The target, the calponin-homology domain of human Smoothelin-like protein 2: SSIKQILLEWCRSKTLGYQHVDLQNFSSSWSDGMAFCALVHSFFPDAFDYNSLSPTQRQKNFELAFTMAENLANCERLIEVEDMMVMGRKPDPMCVFTYVQSLYNHLR

The starting binder, a nanobody: QLQLVESGGGLVQAGGSMRLSCAASGSIRRYLQGWHRQAPGKQRELVAAILADVEEYDDSVKGRFTISRDNTKNTVYLQMNSLKVEDTAVYYCARRRAALPYFDYWGQGTQVTVSS

Backbone model:
Amino acid sequence: SSIKQILLEWCRSKTLGYQHVDLQNFSSSWSDGMAFCALVHSFFPDAFDYNSLSPTQRQKNFELAFTMAENLANCERLIEVEDMMVMGRKPDPMCVFTYVQSLYNHLR
Amino acid sequence: QLQLVESGGGLVQAGGSMRLSCAASGSIRRYLQGWHRQAPGKQRELVAAILADVEEYDDSVKGRFTISRDNTKNTVYLQMNSLKVEDTAVYYCARRRAALPYFDYWGQGTQVTVSS
């Protein structure tokens, strides 16, 4: 397995049981922000209410996930919320992979 | 205005090595930096890219080329080893924000010629 596949499997493992998360890639699967929120919440379950989130509130989801990762895990933003919003439904996989790898290094 | 200036190009024999540098007039932190090349009669192609500590390479250069950067010098490098005649091209450094689908700043290019 590639490093990307190993990282993706880790993300799947940590987000097992989280609604609205179906991780198939490092692009469209991350486009609504729910996967980022789920991953961060899996390590900090008391930090916010995951079940109150909606996949339609993309900007809010990115803001929450990136802020919580930065504040709780010292994981700096490599992608701005505005960048994710502009990239839409197929964000750049190099950018997403790089940030998720950083999340792995700071959360694990 | 942000400027990107390439250096290090020239003539090299096949099998040789060459290192290109791309000096930026501003911060390169948090930007995707790339090296592109355009061979005669071909479209410009991305050769290597770097964001934070993640590197990506075109299949034709994997194992031979290494991209790196020095954030304190705002400089990106392309180390090219085991050069082949087909690596002959004008090499451009470029940069984009993660959000943009295209590179928004480009250098003027530096010629790399690999002789057999």
């Amino acid at each position: 397995s590639s490093i990307k596949q190993i990282l993706l499997e880790w993300c799947r493992s940590k987000t097992l049981g989280y609604q609205h998360v179906d991780l198939q890639n490092f692009s469209s699967s991350w486009s609504d922000g729910m996967a980022f929120c789920a991953l961060v919440h899996s390590f900090f379950p008391d930090a916010f209410d995951y079940n109150s989130l909606s996949p339609t509130q993309r900007q809010k989801n990115f803001e929450l996930a990136f802020t919580m990762a930065e504040n709780l895990a010292n994981c700096e933003r490599l992608i701005e919320v505005e960048d994710m919003m502009v990239m839409g439904r197929k964000p750049d996989p190099m950018c997403v992979f790089t940030y998720v790898q950083s999340l792995y290094n700071h959360l694990r | 205005q942000l400027q990107l200036v390439e250096s290090g190009g020239g003539l090299v024999q096949a099998g040789g090595s060459m290192r290109l540098s791309c000096a930026a007039s501003g911060s390169i932190r948090r930007y995707l930096q790339g090296w592109h090349r355009q061979a005669p009669g071909k479209q410009r192609e991305l050769v290597a890219a770097i964001l934070a500590d993640v590197e990506e390479y075109d299949d034709s250069v994997k194992g031979r080329f290494t991209i790196s950067r020095d954030n304190t010098k705002n400089t990106v490098y392309l180390q090219m080893n085991s050069l082949k005649v087909e690596d002959t091209a004008v090499y451009y450094c470029a940069r984009r924000r993660a959000a943009l689908p295209y590179f928004d700043y480009w250098g003027q290019g530096t010629q790399v010629t690999v002789s057999s």

Our site combined the target's helical residues K4, D83, V86, M87, M94, C95, F97, T98 and Q101 with its loop residues E76, R77, L78, E80 and D92. Numbering is sequential along each chain, with no antibody scheme. All the structures and effects on binding are a prediction model's presumably reasonable guesses, and none was measured.

## Design 1: A99G

A99G, in CDR3, was superior to the start by the score. The starting nanobody could not be placed reliably on the target, whereas this one settled with G99 grazing target D83, V86 and M87. Perhaps even a methyl group crowded that helix, or the loop needed glycine's flexibility. G99 was carried forward.

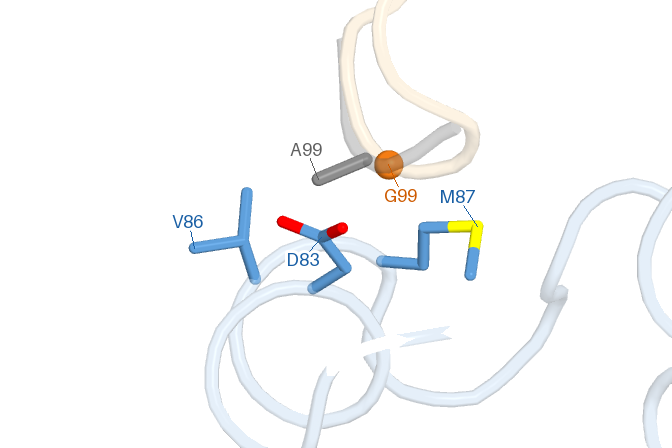
A99G beside target D83, V86 and M87, with the old side chain in gray, the new in orange and target residues in blue. In every panel, a dashed line is a polar contact in that particular model; some don't hold up in repeat predictions, and the text doesn't count them.

## Design 2: V54T+A98P

This pair was predicted to be neutral. In CDR2, T54 kept valine's packing on target F97 and T98, reached M94 and hydrogen-bonded to T98. In CDR3, proline lay against target C95 as alanine had. Elsewhere, binder R30 gained a salt bridge to target E76, while binder R30 and L32 lost packing on target R77 and M94, respectively. Gains and losses may have cancelled, and neither substitution was kept.

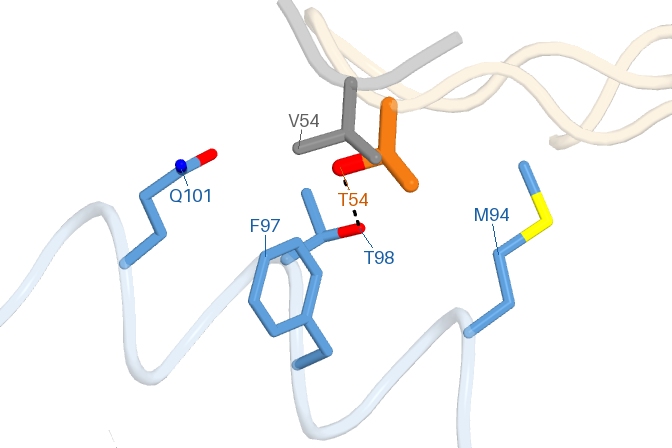
V54T among target M94, F97, T98 and Q101.

## Design 3: G99Y

G99Y was far inferior by the score to the best design so far. Glycine had skimmed target D83, V86 and M87, but with tyrosine no dependable complex emerged. Since alanine had the same problem, this spot probably left little room for a side chain. Glycine stayed.

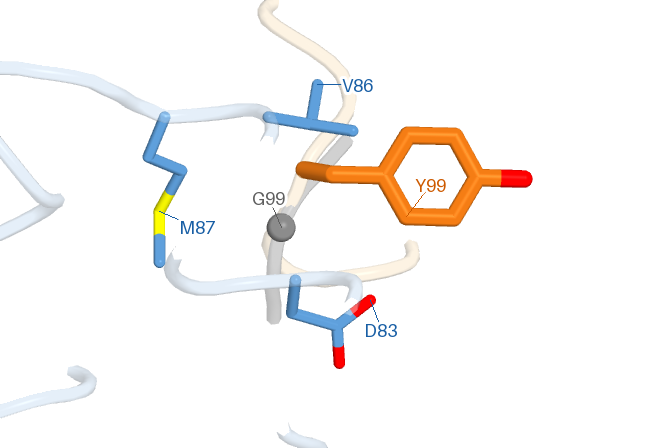
G99Y with target D83, V86 and M87.

## Design 4: R30K+A98P

Together, R30K+A98P were predicted to be beneficial, and both were retained. In CDR1, lysine preserved arginine's salt bridge to target E80 and hydrogen bond to the R77 backbone, although packing on R77 went. Binder P98 now met target D83 as well as C95. Binder G99 also gained a backbone hydrogen bond to target D83, and binder V54 reached target M94. Proline may have steadied CDR3, but neither substitution was tested alone.

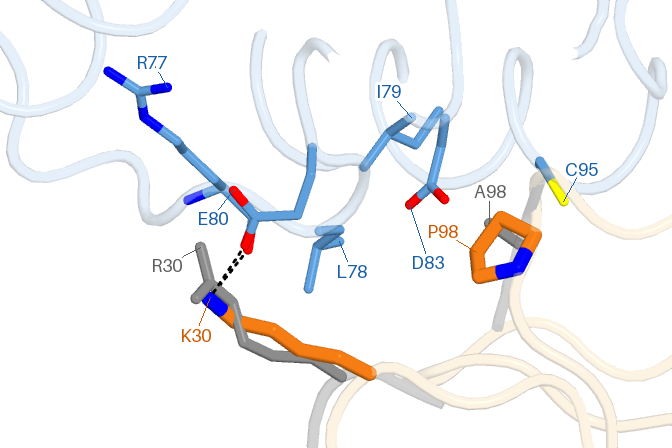
R30K+A98P with target R77, E80, D83 and C95.

## Design 5: V54H

By the score, V54H was inferior, so it was dropped. Histidine covered the same target residues as valine: M94, F97 and T98. CDR3 picked up packing on target L78, I79 and V86, but lost the bond from G99 to target D83. The larger ring may have nudged the nanobody out of position.

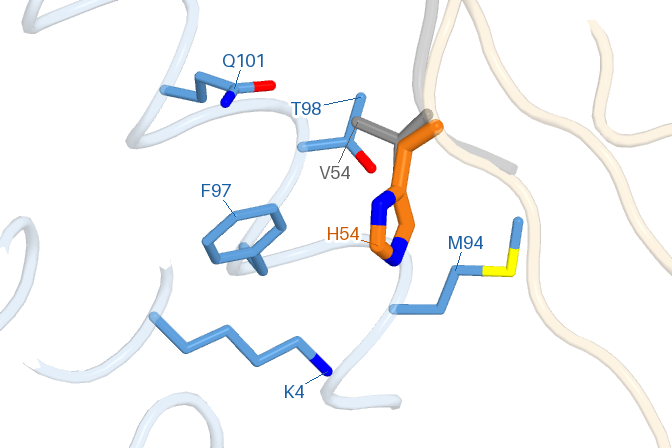
V54H near target K4, M94, F97 and T98.

## Design 6: V54T+F103Y

V54T+F103Y was slightly superior by the score and became the best design so far. Threonine, shaped like valine but bearing a hydroxyl, held the packing on target M94, F97 and T98 and added a hydrogen bond to T98. CDR3 position 103 had no lasting target contact before or after. The new bond was a plausible cause, though Y103 could have contributed indirectly.

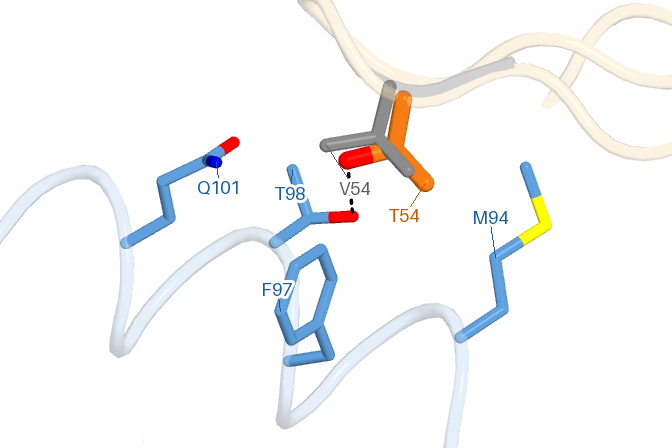
V54T facing target M94, F97, T98 and Q101.

## Design 7: R29N+E56I

The prediction for R29N+E56I was strongly deleterious. R29 in CDR1 had formed a salt bridge with target E76, while E56 in CDR2 had paired with target K4 and rested on M94. With both charges removed, the nanobody's placement became uncertain. Either loss could have been responsible, and both substitutions were discarded.

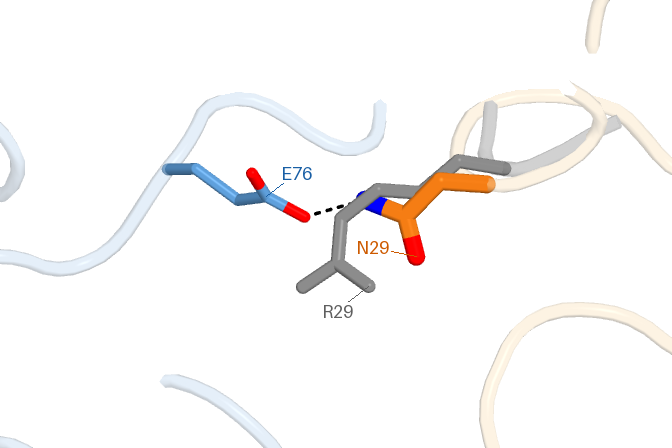
R29N with target E76.

## Design 8: L32I+Q33M

These two CDR1 substitutions were predicted to be slightly beneficial and were carried forward. Leucine had packed against target C95, whereas isoleucine only brushed D92, M94 and C95. Binder position 33 made no stable target contact in either form, and G99 lost its bond to target D83. The contacts did not explain the gain.

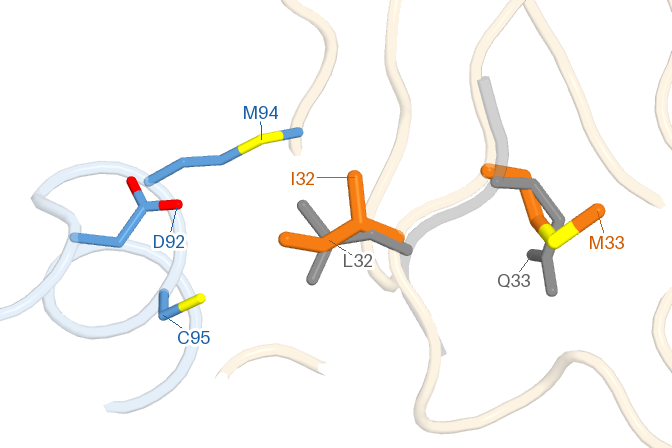
L32I+Q33M with target D92, M94 and C95.

## Design 9: K30G+A52V

K30G+A52V came out inferior by the score and was set aside. In CDR2, valine turned alanine's faint contact with target L78 and T98 into packing. Glycine, however, merely grazed target L78, giving up lysine's bonds to E80 and the R77 backbone. Binder P98 also left target C95, and binder E56 approached the like-charged target D92. These costs probably outweighed the added packing.

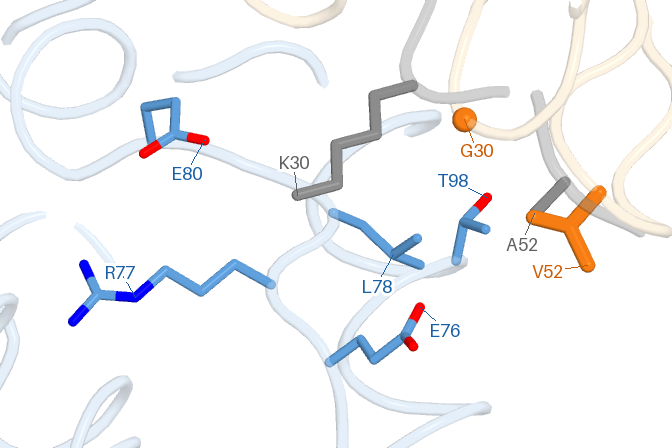
K30G+A52V with target R77, L78, E80 and T98.

## Design 10: A52T+P98L

A52T+P98L was about level by the score, leaving the best design so far unchanged. Threonine pressed on target T98, which alanine had hardly reached, and leucine added target L78 and I79 to proline's C95 contact. Binder I32 and L51 gained packing too. More contact brought no advantage, possibly because proline's rigidity was lost.

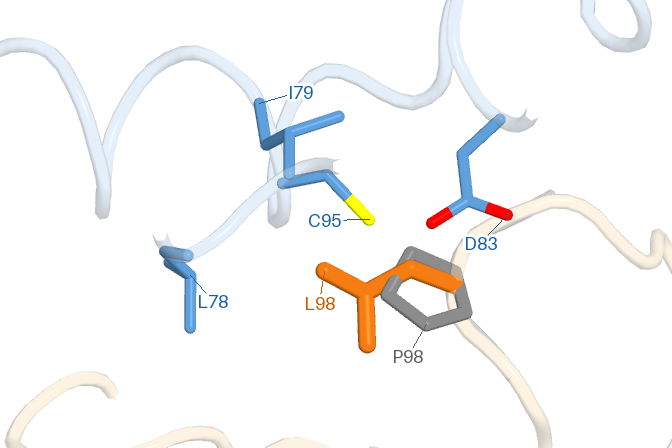
P98L among target L78, I79, D83 and C95.

## Design 11: E55I+P101T

This combination was predicted to be deleterious and was not kept. Neither position 55 in CDR2 nor 101 in CDR3 touched the target consistently, before or after, so the contacts offered no explanation. A change in loop shape was one possibility.

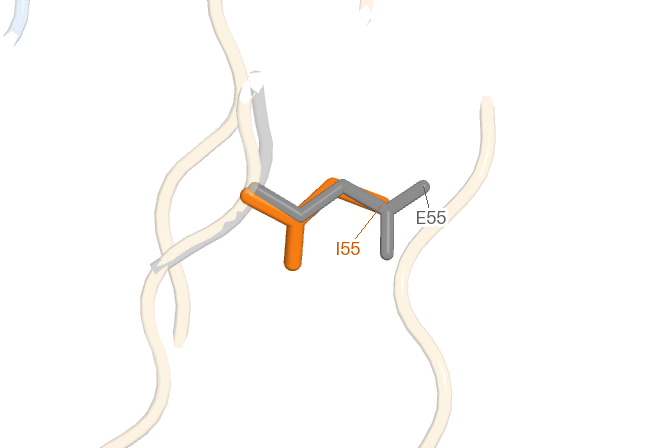
E55I, with no target residue close enough to draw.

## Design 12: K30W+T54M

With K30W+T54M, the design was far inferior by the score and went no further. It had no reliable position on the target. Tryptophan could not replace lysine's salt bridge to target E80, and methionine lacked threonine's hydroxyl for target T98. Both added bulk as well, and their effects could not be separated.

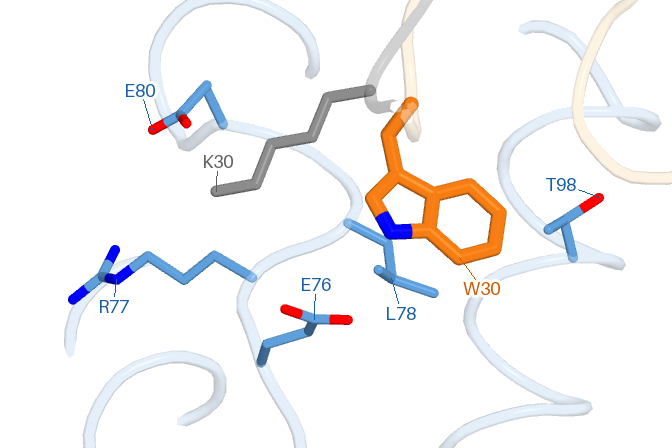
K30W with target E76, R77, L78 and E80.

## Design 13: I32Y

I32Y was predicted to be strongly deleterious. Yet where isoleucine had made only glancing contact, tyrosine packed on target M94 and C95 and hydrogen-bonded to D92 and the C95 backbone. Binder R97 gained packing on target D83, while binder T54 lost target F97. The contacts hardly accounted for so large a drop, though fitting the ring may have strained the interface. I32 remained.

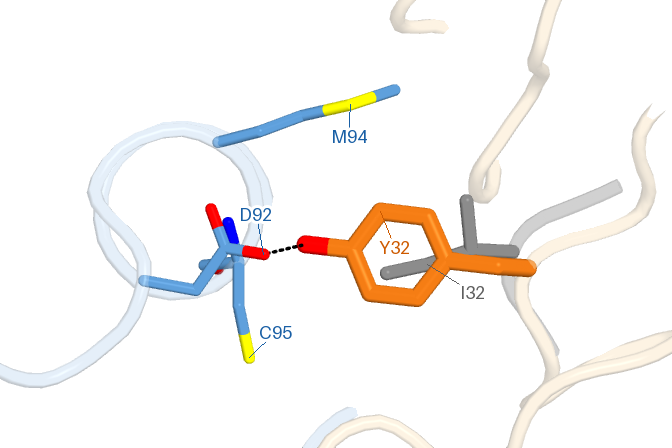
I32Y beside target D92, M94 and C95.

## Design 14: A49W

By the score, A49W in CDR2 was far inferior. Tryptophan leaned on target M94, which alanine had scarcely touched, and the binder gained contacts with target E76, R77 and D83. None of that explained the result, but so large a ring may have fitted poorly at the base of the loop. Alanine was retained.

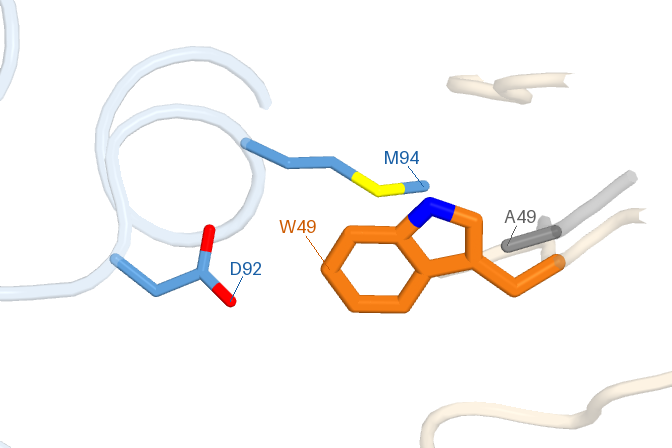
A49W near target D92 and M94.

## Design 15: R29Y

R29Y was predicted to be beneficial and gave the new best design so far. Arginine's salt bridge to target E76 gave way to tyrosine packing on the same residue, and binder G99 recovered its backbone bond to target D83. A positive charge was apparently dispensable here, which hinted that design 7 had suffered from losing E56, or from asparagine's short reach.

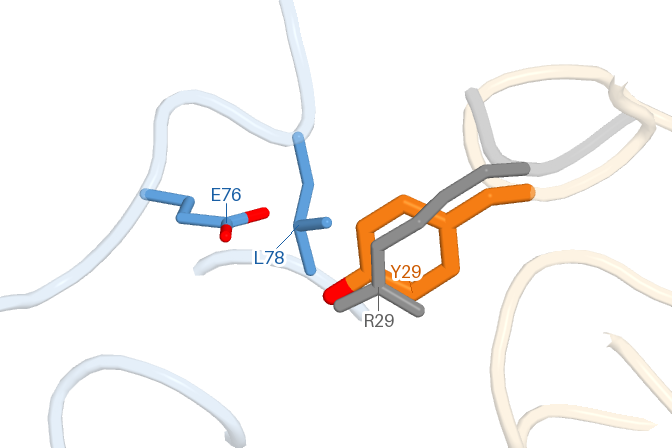
R29Y beside target E76 and L78.

## Design 16: A52V

A52V on its own was superior by the score and was kept. Valine's extra methyl groups rested on target L78 and T98, where alanine had made little contact, probably filling a small hydrophobic gap. That pointed to K30G as the likely liability in design 9.

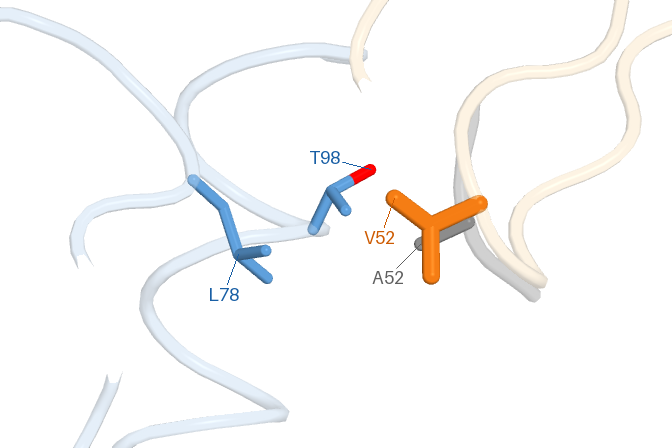
A52V with target L78 and T98.

## The overall best design

Design 16 was the best overall, far superior to the start by the score and with a confidently predicted interface. It carried R29Y+R30K+L32I+Q33M+A52V+V54T+A98P+A99G+F103Y.

Its sequence: QLQLVESGGGLVQAGGSMRLSCAASGSIYKYIMGWHRQAPGKQRELVAAILVDTEEYDDSVKGRFTISRDNTKNTVYLQMNSLKVEDTAVYYCARRRPGLPYYDYWGQGTQVTVSS

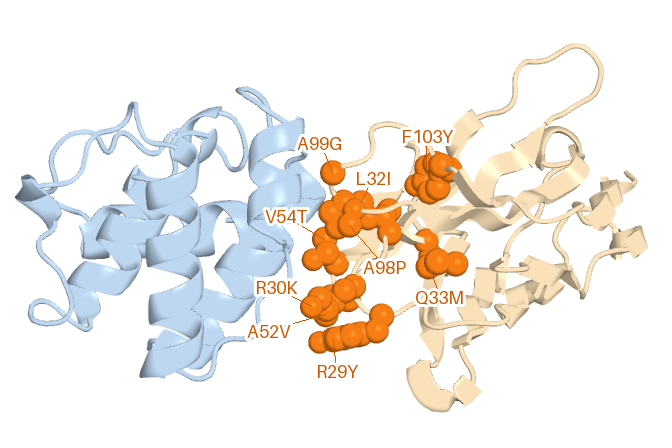
The final complex, with the target in pale blue, the binder in pale orange and side chains that differ from the start as orange spheres.

So what does this target want? The predictions favored compact, mostly nonpolar side chains against its L78, M94, C95, F97 and T98, supplied by binder A49, L51, V52, T54 and P98, with T54 adding a hydrogen bond to target T98.

Around that patch they favored complementary charges: binder K30 with target E80, binder E56 with target K4, and binder R96 and R97 with target D92 and D83, respectively. Facing target E76, they preferred binder Y29, which both packed and hydrogen-bonded in the final model. Beside target D83, they favored glycine at binder position 99, bonding through its backbone.

They argued against a side chain at binder position 99, against rings at 32, 49 and 54 and, less certainly because the substitutions came in pairs, against giving up K30, E55, E56 or P101. On this surface, a modest side chain that fitted generally did better than a large one that touched more.